# Minibinder variants against a cohesin domain

The target was the cohesin domain of cellulosomal-scaffolding protein A from Acetivibrio thermocellus.

Target sequence: ATMTVEIGKVTAAVGSKVEIPITLKGVPSKGMANCDFVLGYDPNVLEVTEVKPGSIIKDPDPSKSFDSAIYPDRKMIVFLFAEDSGRGTYAITQDGVFATIVATVKSAAAAPITLLEVGAFADNDLVEISTTFVAGGVNLGSSVPTTQPNVPSD

Starting binder: MESLRVIFEVPKSLSEEEILEKIRDIIKEEFEDLNVDFDIEDRAVSFIFTKDDDGNDYYVAISIKDLDDEESDYYIVFIRVRRI

Backbone model:
């Protein structure tokens, strides 16, 4: 079975704050106990200010099982998860939002958010989970990407 | 290669200090100049964002897991290091 990591697709005006969910689908019955990956983005188009742990993280203190870092000068966001009980109690066992990227739209240009590197995803037995990423982002062109008709005011 | 991902067993008979030293040794073998300062309980997780001597950024994730409660003689240690 293959788990999917879906990066959300959002349309928003320049100056808007947006939340881009990163969603897990097909979480195996043994759960997902740890993962790490790096997403790429364009800081000239999106000002990423925060990454929030998602609602499917069971740890009562999510910061113990989840961490993230934003590196605008390297155009990267790093995501780390490892369930902190050490016994699998806080493994993710249901589909849903794993993390949320909070950003401000700086330009009307398309702003893809894509996988740069995956470390691995592992279940509660530390067996690797086969995983596929679906890219997303902000203001990705529809079939007629005319969302950039005006000069951004900022 | 600017990354490391290892999973290995340590005997439960080892002290916390001995486990931490094994983890440090594994990291230093691949990343001699990486400064890793972490504090791990017997089943705790540590996330570290750090730099090597040349100023390159890294992340480090370490976890110690007891997969089968008290039925095995070992913990499973997971280490991930990646240059950013």

All structures and binding outcomes here are computed predictions, not measurements.

## The edges of the binder's sheet

The first design, R82N, replaced a binder arginine that lay against the target's Glu117 and formed a salt bridge with it. Computed binding stayed about the same, so the starting binder remained the current lead. The shorter, neutral asparagine found no lasting partner, which suggests that this salt bridge contributed little.

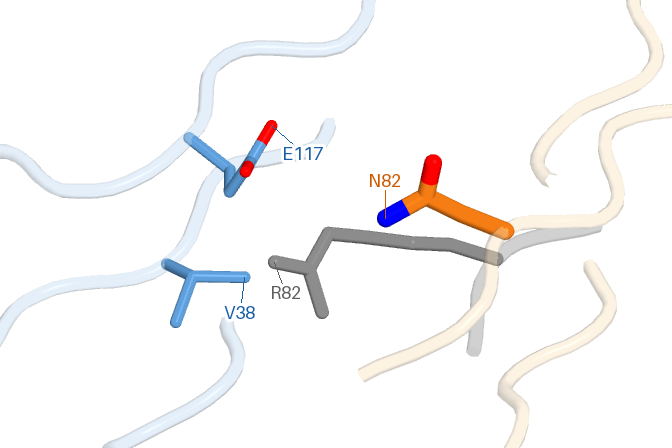
R82N, with the old side chain in gray, the new one in orange, and target residues Val38 and Glu117 in blue. Each close-up shows one of several predicted models, with close polar atoms joined by dashes; only those that persist from model to model count as bonds in the text.

K65A trimmed a lysine that paired with the target's Glu83, hydrogen-bonded to its Asn124 and touched its Leu126. Predicted affinity hardly moved, and the swap was not kept. The alanine rested against target Gly86, while binder Arg5 gained a salt bridge to target Glu128. Either the lysine's contacts were worth little or gains elsewhere offset them.

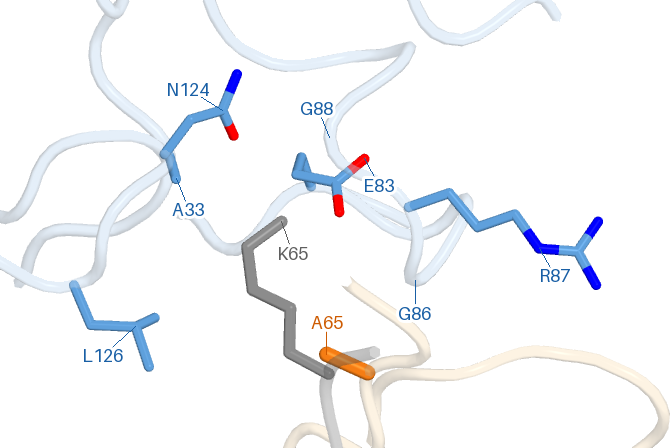
K65A among target residues including Glu83, Gly86, Asn124 and Leu126.

On the binder's first strand, S3K changed a serine with no persistent target contact. Computed binding went down. The lysine did not engage the target either, and the scattered changes elsewhere, including binder Ile76 leaving target Leu126, offered no clear explanation.

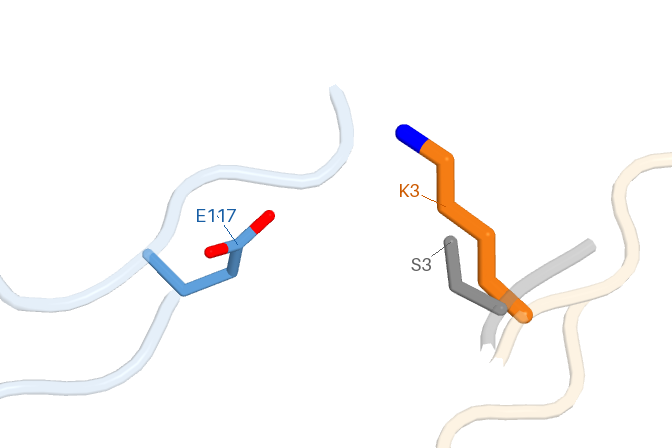
S3K, shown with the target's Glu117.

## The second strand and its neighboring loop

Binder Phe47 lay across a broad patch of the target formed by Ser65, Phe66, Asp67, Leu80, Phe81 and Ala82. With F47R, predicted affinity decreased. The binder could no longer be placed reliably, so no new contacts could be assigned. A flexible, charged side chain was probably a poor substitute for a flat ring on this largely nonpolar surface.

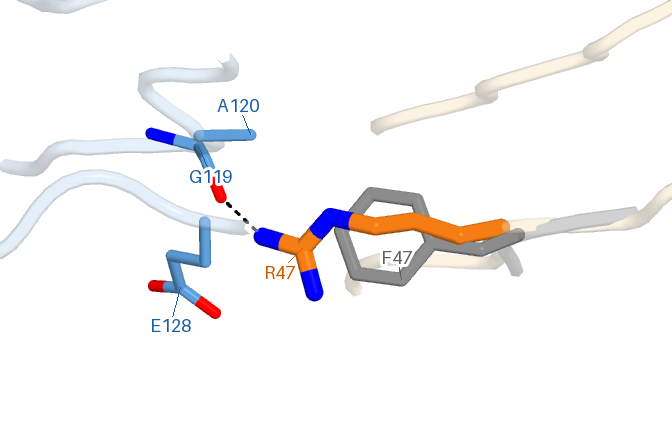
F47R with the old binder overlaid on the new pose, alongside target Gly119, Ala120 and Glu128.

F47H offered the same patch a smaller, more polar ring. Computed binding went down sharply, again without a trustworthy binding geometry. Taken together, the two swaps suggest that the site depended on phenylalanine's hydrophobic bulk, and that a ring alone was insufficient.

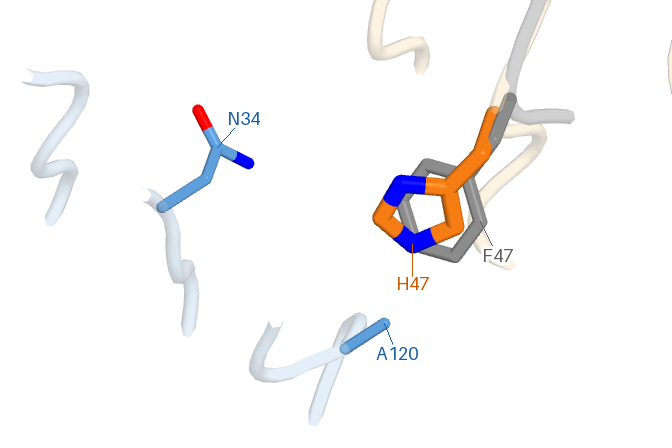
F47H with the old binder superimposed on the new pose, alongside target Asn34 and Ala120.

V45Y enlarged a valine that sat against the target's Ala82 and Asp84 and made a backbone hydrogen bond to the latter. The design showed a large decrease in predicted affinity, and its placement on the target became uncertain. Where the backbone approached this closely, there was probably too little room for tyrosine.

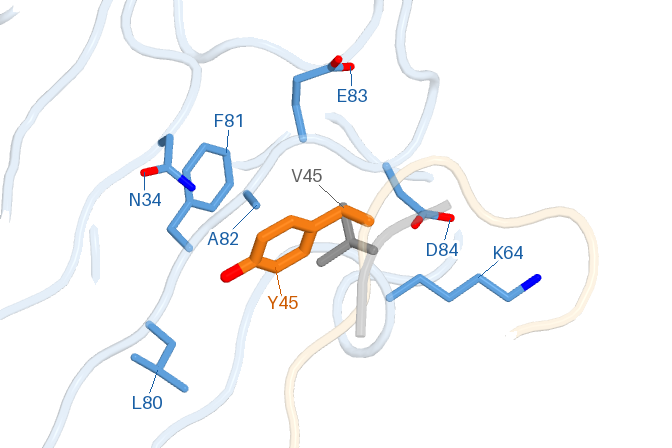
V45Y near target residues including Lys64, Ala82 and Asp84.

In the adjoining loop, A44G removed the methyl group of an alanine that only grazed target Asp84. Computed binding went up, and this design became the current lead. Glycine made the same faint contact, so the contacts did not explain the gain. Its wider range of backbone angles may have eased the approach to the second strand.

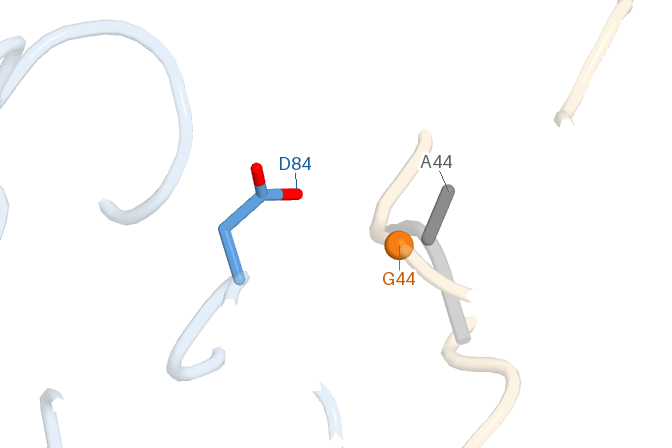
A44G beside the target's Asp84.

## Around the target's Asp36, Glu83 and Asp84

With Gly44 in place, R80N shortened an arginine that formed a salt bridge with target Asp36 and also touched target Gly119. Predicted affinity decreased. Asparagine still hydrogen-bonded to the aspartate, but the charge pairing was gone, and binder Arg5 and Ile7 lost contacts as well. Arginine's charge, its reach or both appeared to matter here.

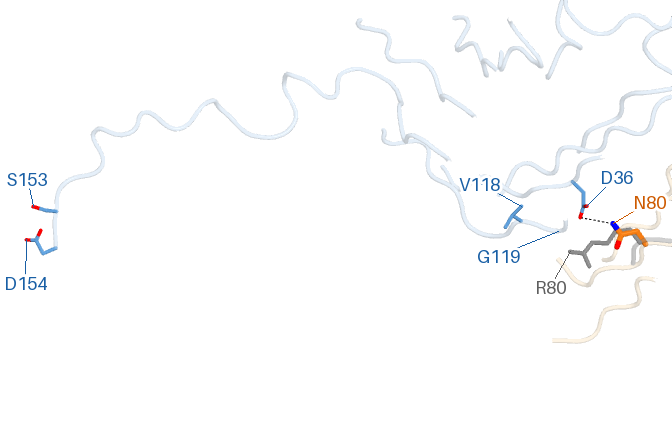
R80N with target residues including Asp36, Val118 and Gly119.

V45Y was then tried on the current lead, where the valine still met the target's Ala82 and Asp84. Computed binding went down steeply, and no dependable arrangement of the complex emerged. Any flexibility from the neighboring glycine was apparently not enough to accommodate the ring.

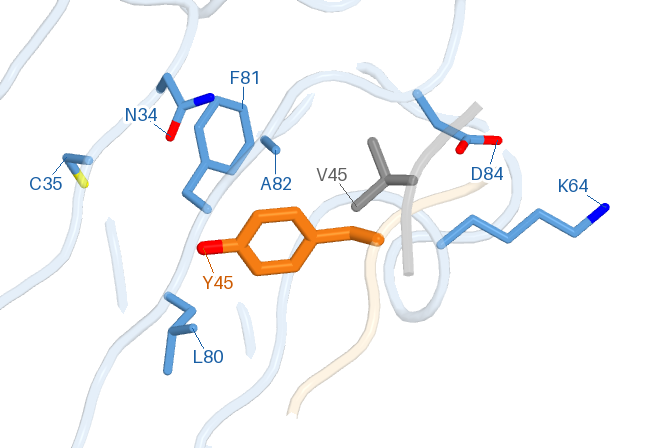
V45Y amid target residues including Leu80, Phe81, Ala82 and Asp84.

K65Q neutralized a lysine that, in the current lead, paired with target Glu83 and leaned on target Gly86 and Leu126. The result was a decrease in predicted affinity. Glutamine retained only the glycine contact, and farther away, binder Asp57 lost its salt bridge to target Arg74. Since alanine had been tolerated in the starting binder, the missing charge alone was unlikely to be the cause.

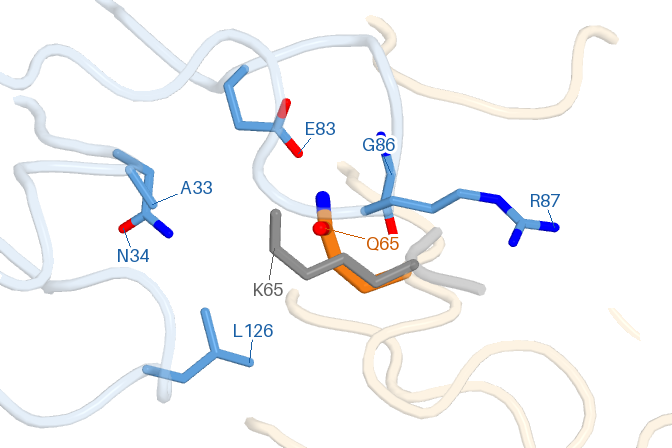
K65Q with target residues including Glu83, Gly86 and Leu126.

## The nonpolar patch around the target's Leu80

A61L lengthened a third-strand alanine that had no consistent contact with the target. Predicted affinity increased, making the design with both A44G and A61L the current lead. The leucine reached the target's Leu80 and Ala82, part of the surface also covered by binder Phe47. It probably filled space that alanine had left open and buried more nonpolar surface.

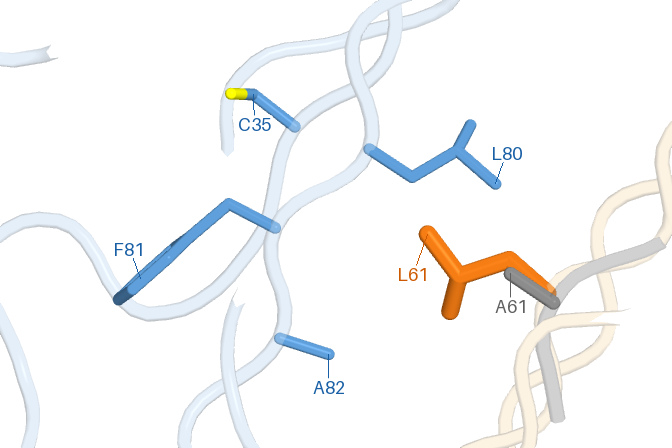
A61L with the target's Cys35, Leu80, Phe81 and Ala82.

Next, F49M replaced a ring that spanned the target's Asp67, Ser68, Ala69, Val78 and Leu80. Computed binding went down by a wide margin. Methionine merely brushed target Ala69, Tyr71, Val78 and Leu80, and binder Phe47 lost touch with target Phe66. Hydrophobicity alone seemed inadequate, likely because a thin, flexible chain could not cover the surface as a ring did.

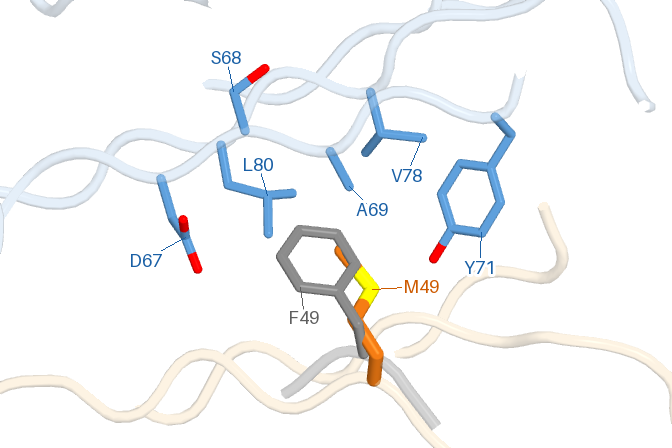
F49M against target residues including Ala69, Tyr71, Val78 and Leu80.

## The binder's third strand and following loop

Binder Asp68 sat in a loop without a regular partner on the target. D68S left predicted affinity essentially unchanged and was not carried forward. Serine also stayed clear of the target, consistent with a position whose charge did little for the interface.

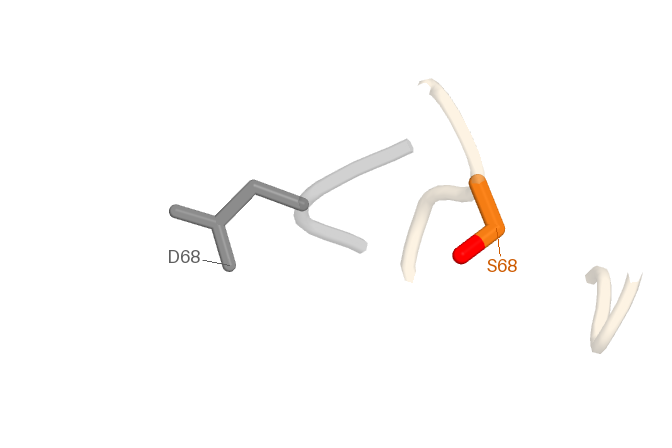
D68S with the old binder overlaid on the new pose and no target residue close enough to draw.

D68Y put a large aromatic group in place of that same unengaged aspartate. This time computed binding went down. Tyrosine made no stable contact, while binder Ile7 came away from target Leu126 and binder Leu61 from target Ala82. The bulkier residue may have shifted the binder indirectly, although other contacts formed and the cause remained uncertain.

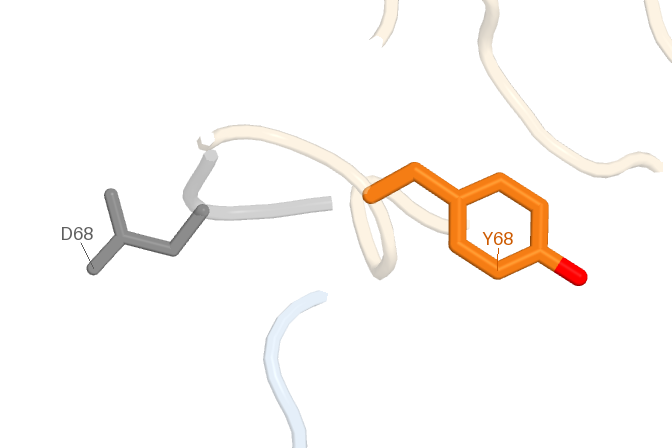
D68Y with the old binder superimposed on the new pose and no target residue within drawing range.

K65Y exchanged the lysine, still paired with target Glu83 and touching target Gly86 and Leu126, for tyrosine. Predicted affinity held about level, and the current lead stayed. The tyrosine lost the salt bridge but preserved both packing contacts and added a hydrogen bond to target Asn34, plausibly an even trade.

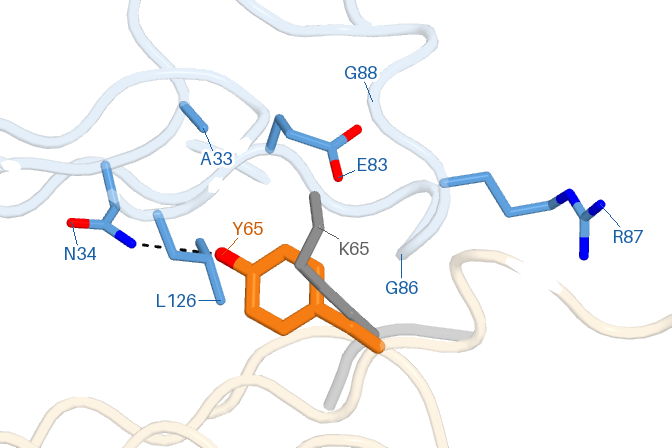
K65Y with target residues including Asn34, Glu83, Gly86 and Leu126.

## The sheet face and its rim

F49G removed the entire side chain that covered the target's Asp67, Ser68, Ala69, Val78 and Leu80. Predicted affinity decreased greatly, and the binder's position could not be established with confidence. Glycine may also have loosened the strand, but the methionine result pointed to loss of the ring as the shared problem.

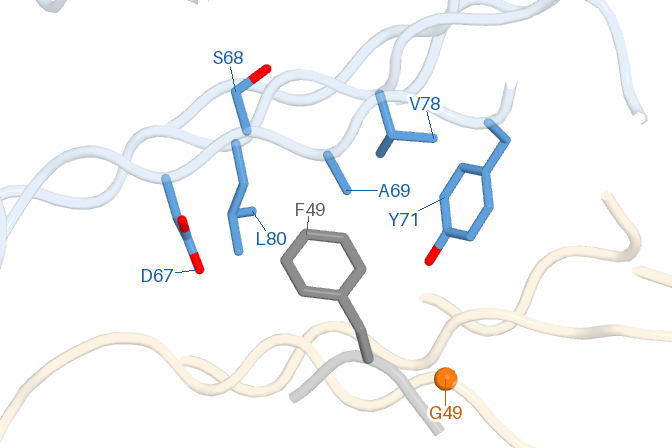
F49G with target residues including Ser68, Ala69, Val78 and Leu80.

R82M replaced the arginine paired with target Glu117 by an uncharged side chain. Computed binding went up slightly, and the swap joined A44G and A61L in the current lead. Methionine made only glancing contact with target Val118. Because asparagine had removed the same charge without benefit, a mild preference for a nonpolar group was a possible explanation.

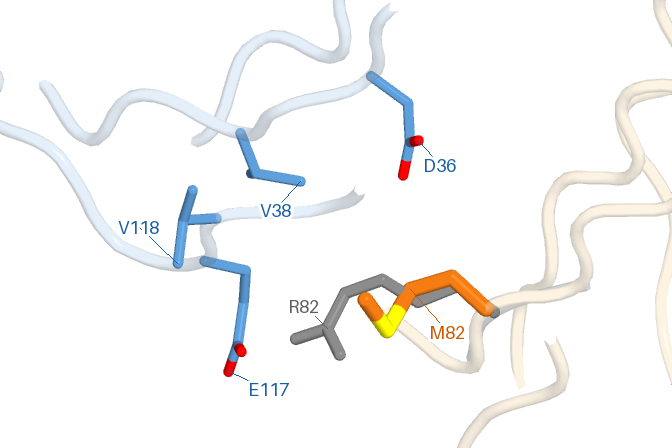
R82M with the target's Asp36, Val38, Glu117 and Val118.

L67G stripped the side chain from a loop leucine that only skimmed the target's Gly86 and Asn124. There was no appreciable change in predicted affinity, so leucine was retained. The glycine made a backbone hydrogen bond to target Arg87, while binder Lys65 lost contact with target Leu126. The leucine side chain had probably contributed little.

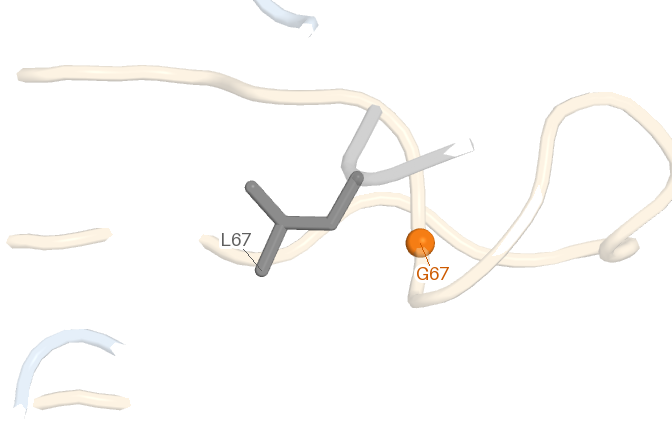
L67G with the old binder overlaid on the new pose and no target residue near enough to show.

## The whole interface

The best design combined A44G, A61L and R82M. Its computed binding was far stronger than that of the starting binder, and its interface was modelled with confidence.

Best design: MESLRVIFEVPKSLSEEEILEKIRDIIKEEFEDLNVDFDIEDRGVSFIFTKDDDGNDYYVLISIKDLDDEESDYYIVFIRVMRI

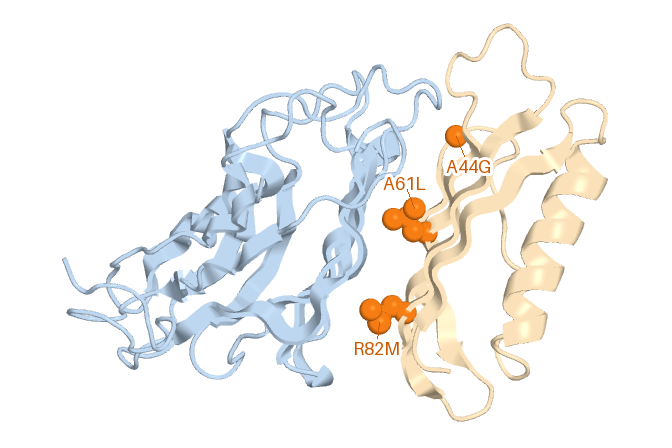
The final complex, with the target in pale blue, the binder in pale orange, and the side chains changed by A44G, A61L and R82M as orange spheres.

The predictions favored a binder sheet that covered the nonpolar surface around the target's Val78, Leu80 and Ala82. Binder Phe47 and Phe49 appeared to carry this interface, with a compact valine at position 45 and a leucine at 61 extending the packing. Glycine was preferred to alanine at binder position 44. The swaps to avoid were charged or polar residues at 47, loss of the ring at 49, and a side chain as bulky as tyrosine at 45.

Salt bridges differed in their predicted value. Binder Arg80 was worth keeping opposite target Asp36, whereas binder position 82 needed no charge and slightly favored methionine. Binder position 65 accepted alanine or tyrosine but fared worse with glutamine, each in a different background. Even positions without target contacts called for care, since lysine at binder position 3 and tyrosine at 68 both lowered predicted affinity.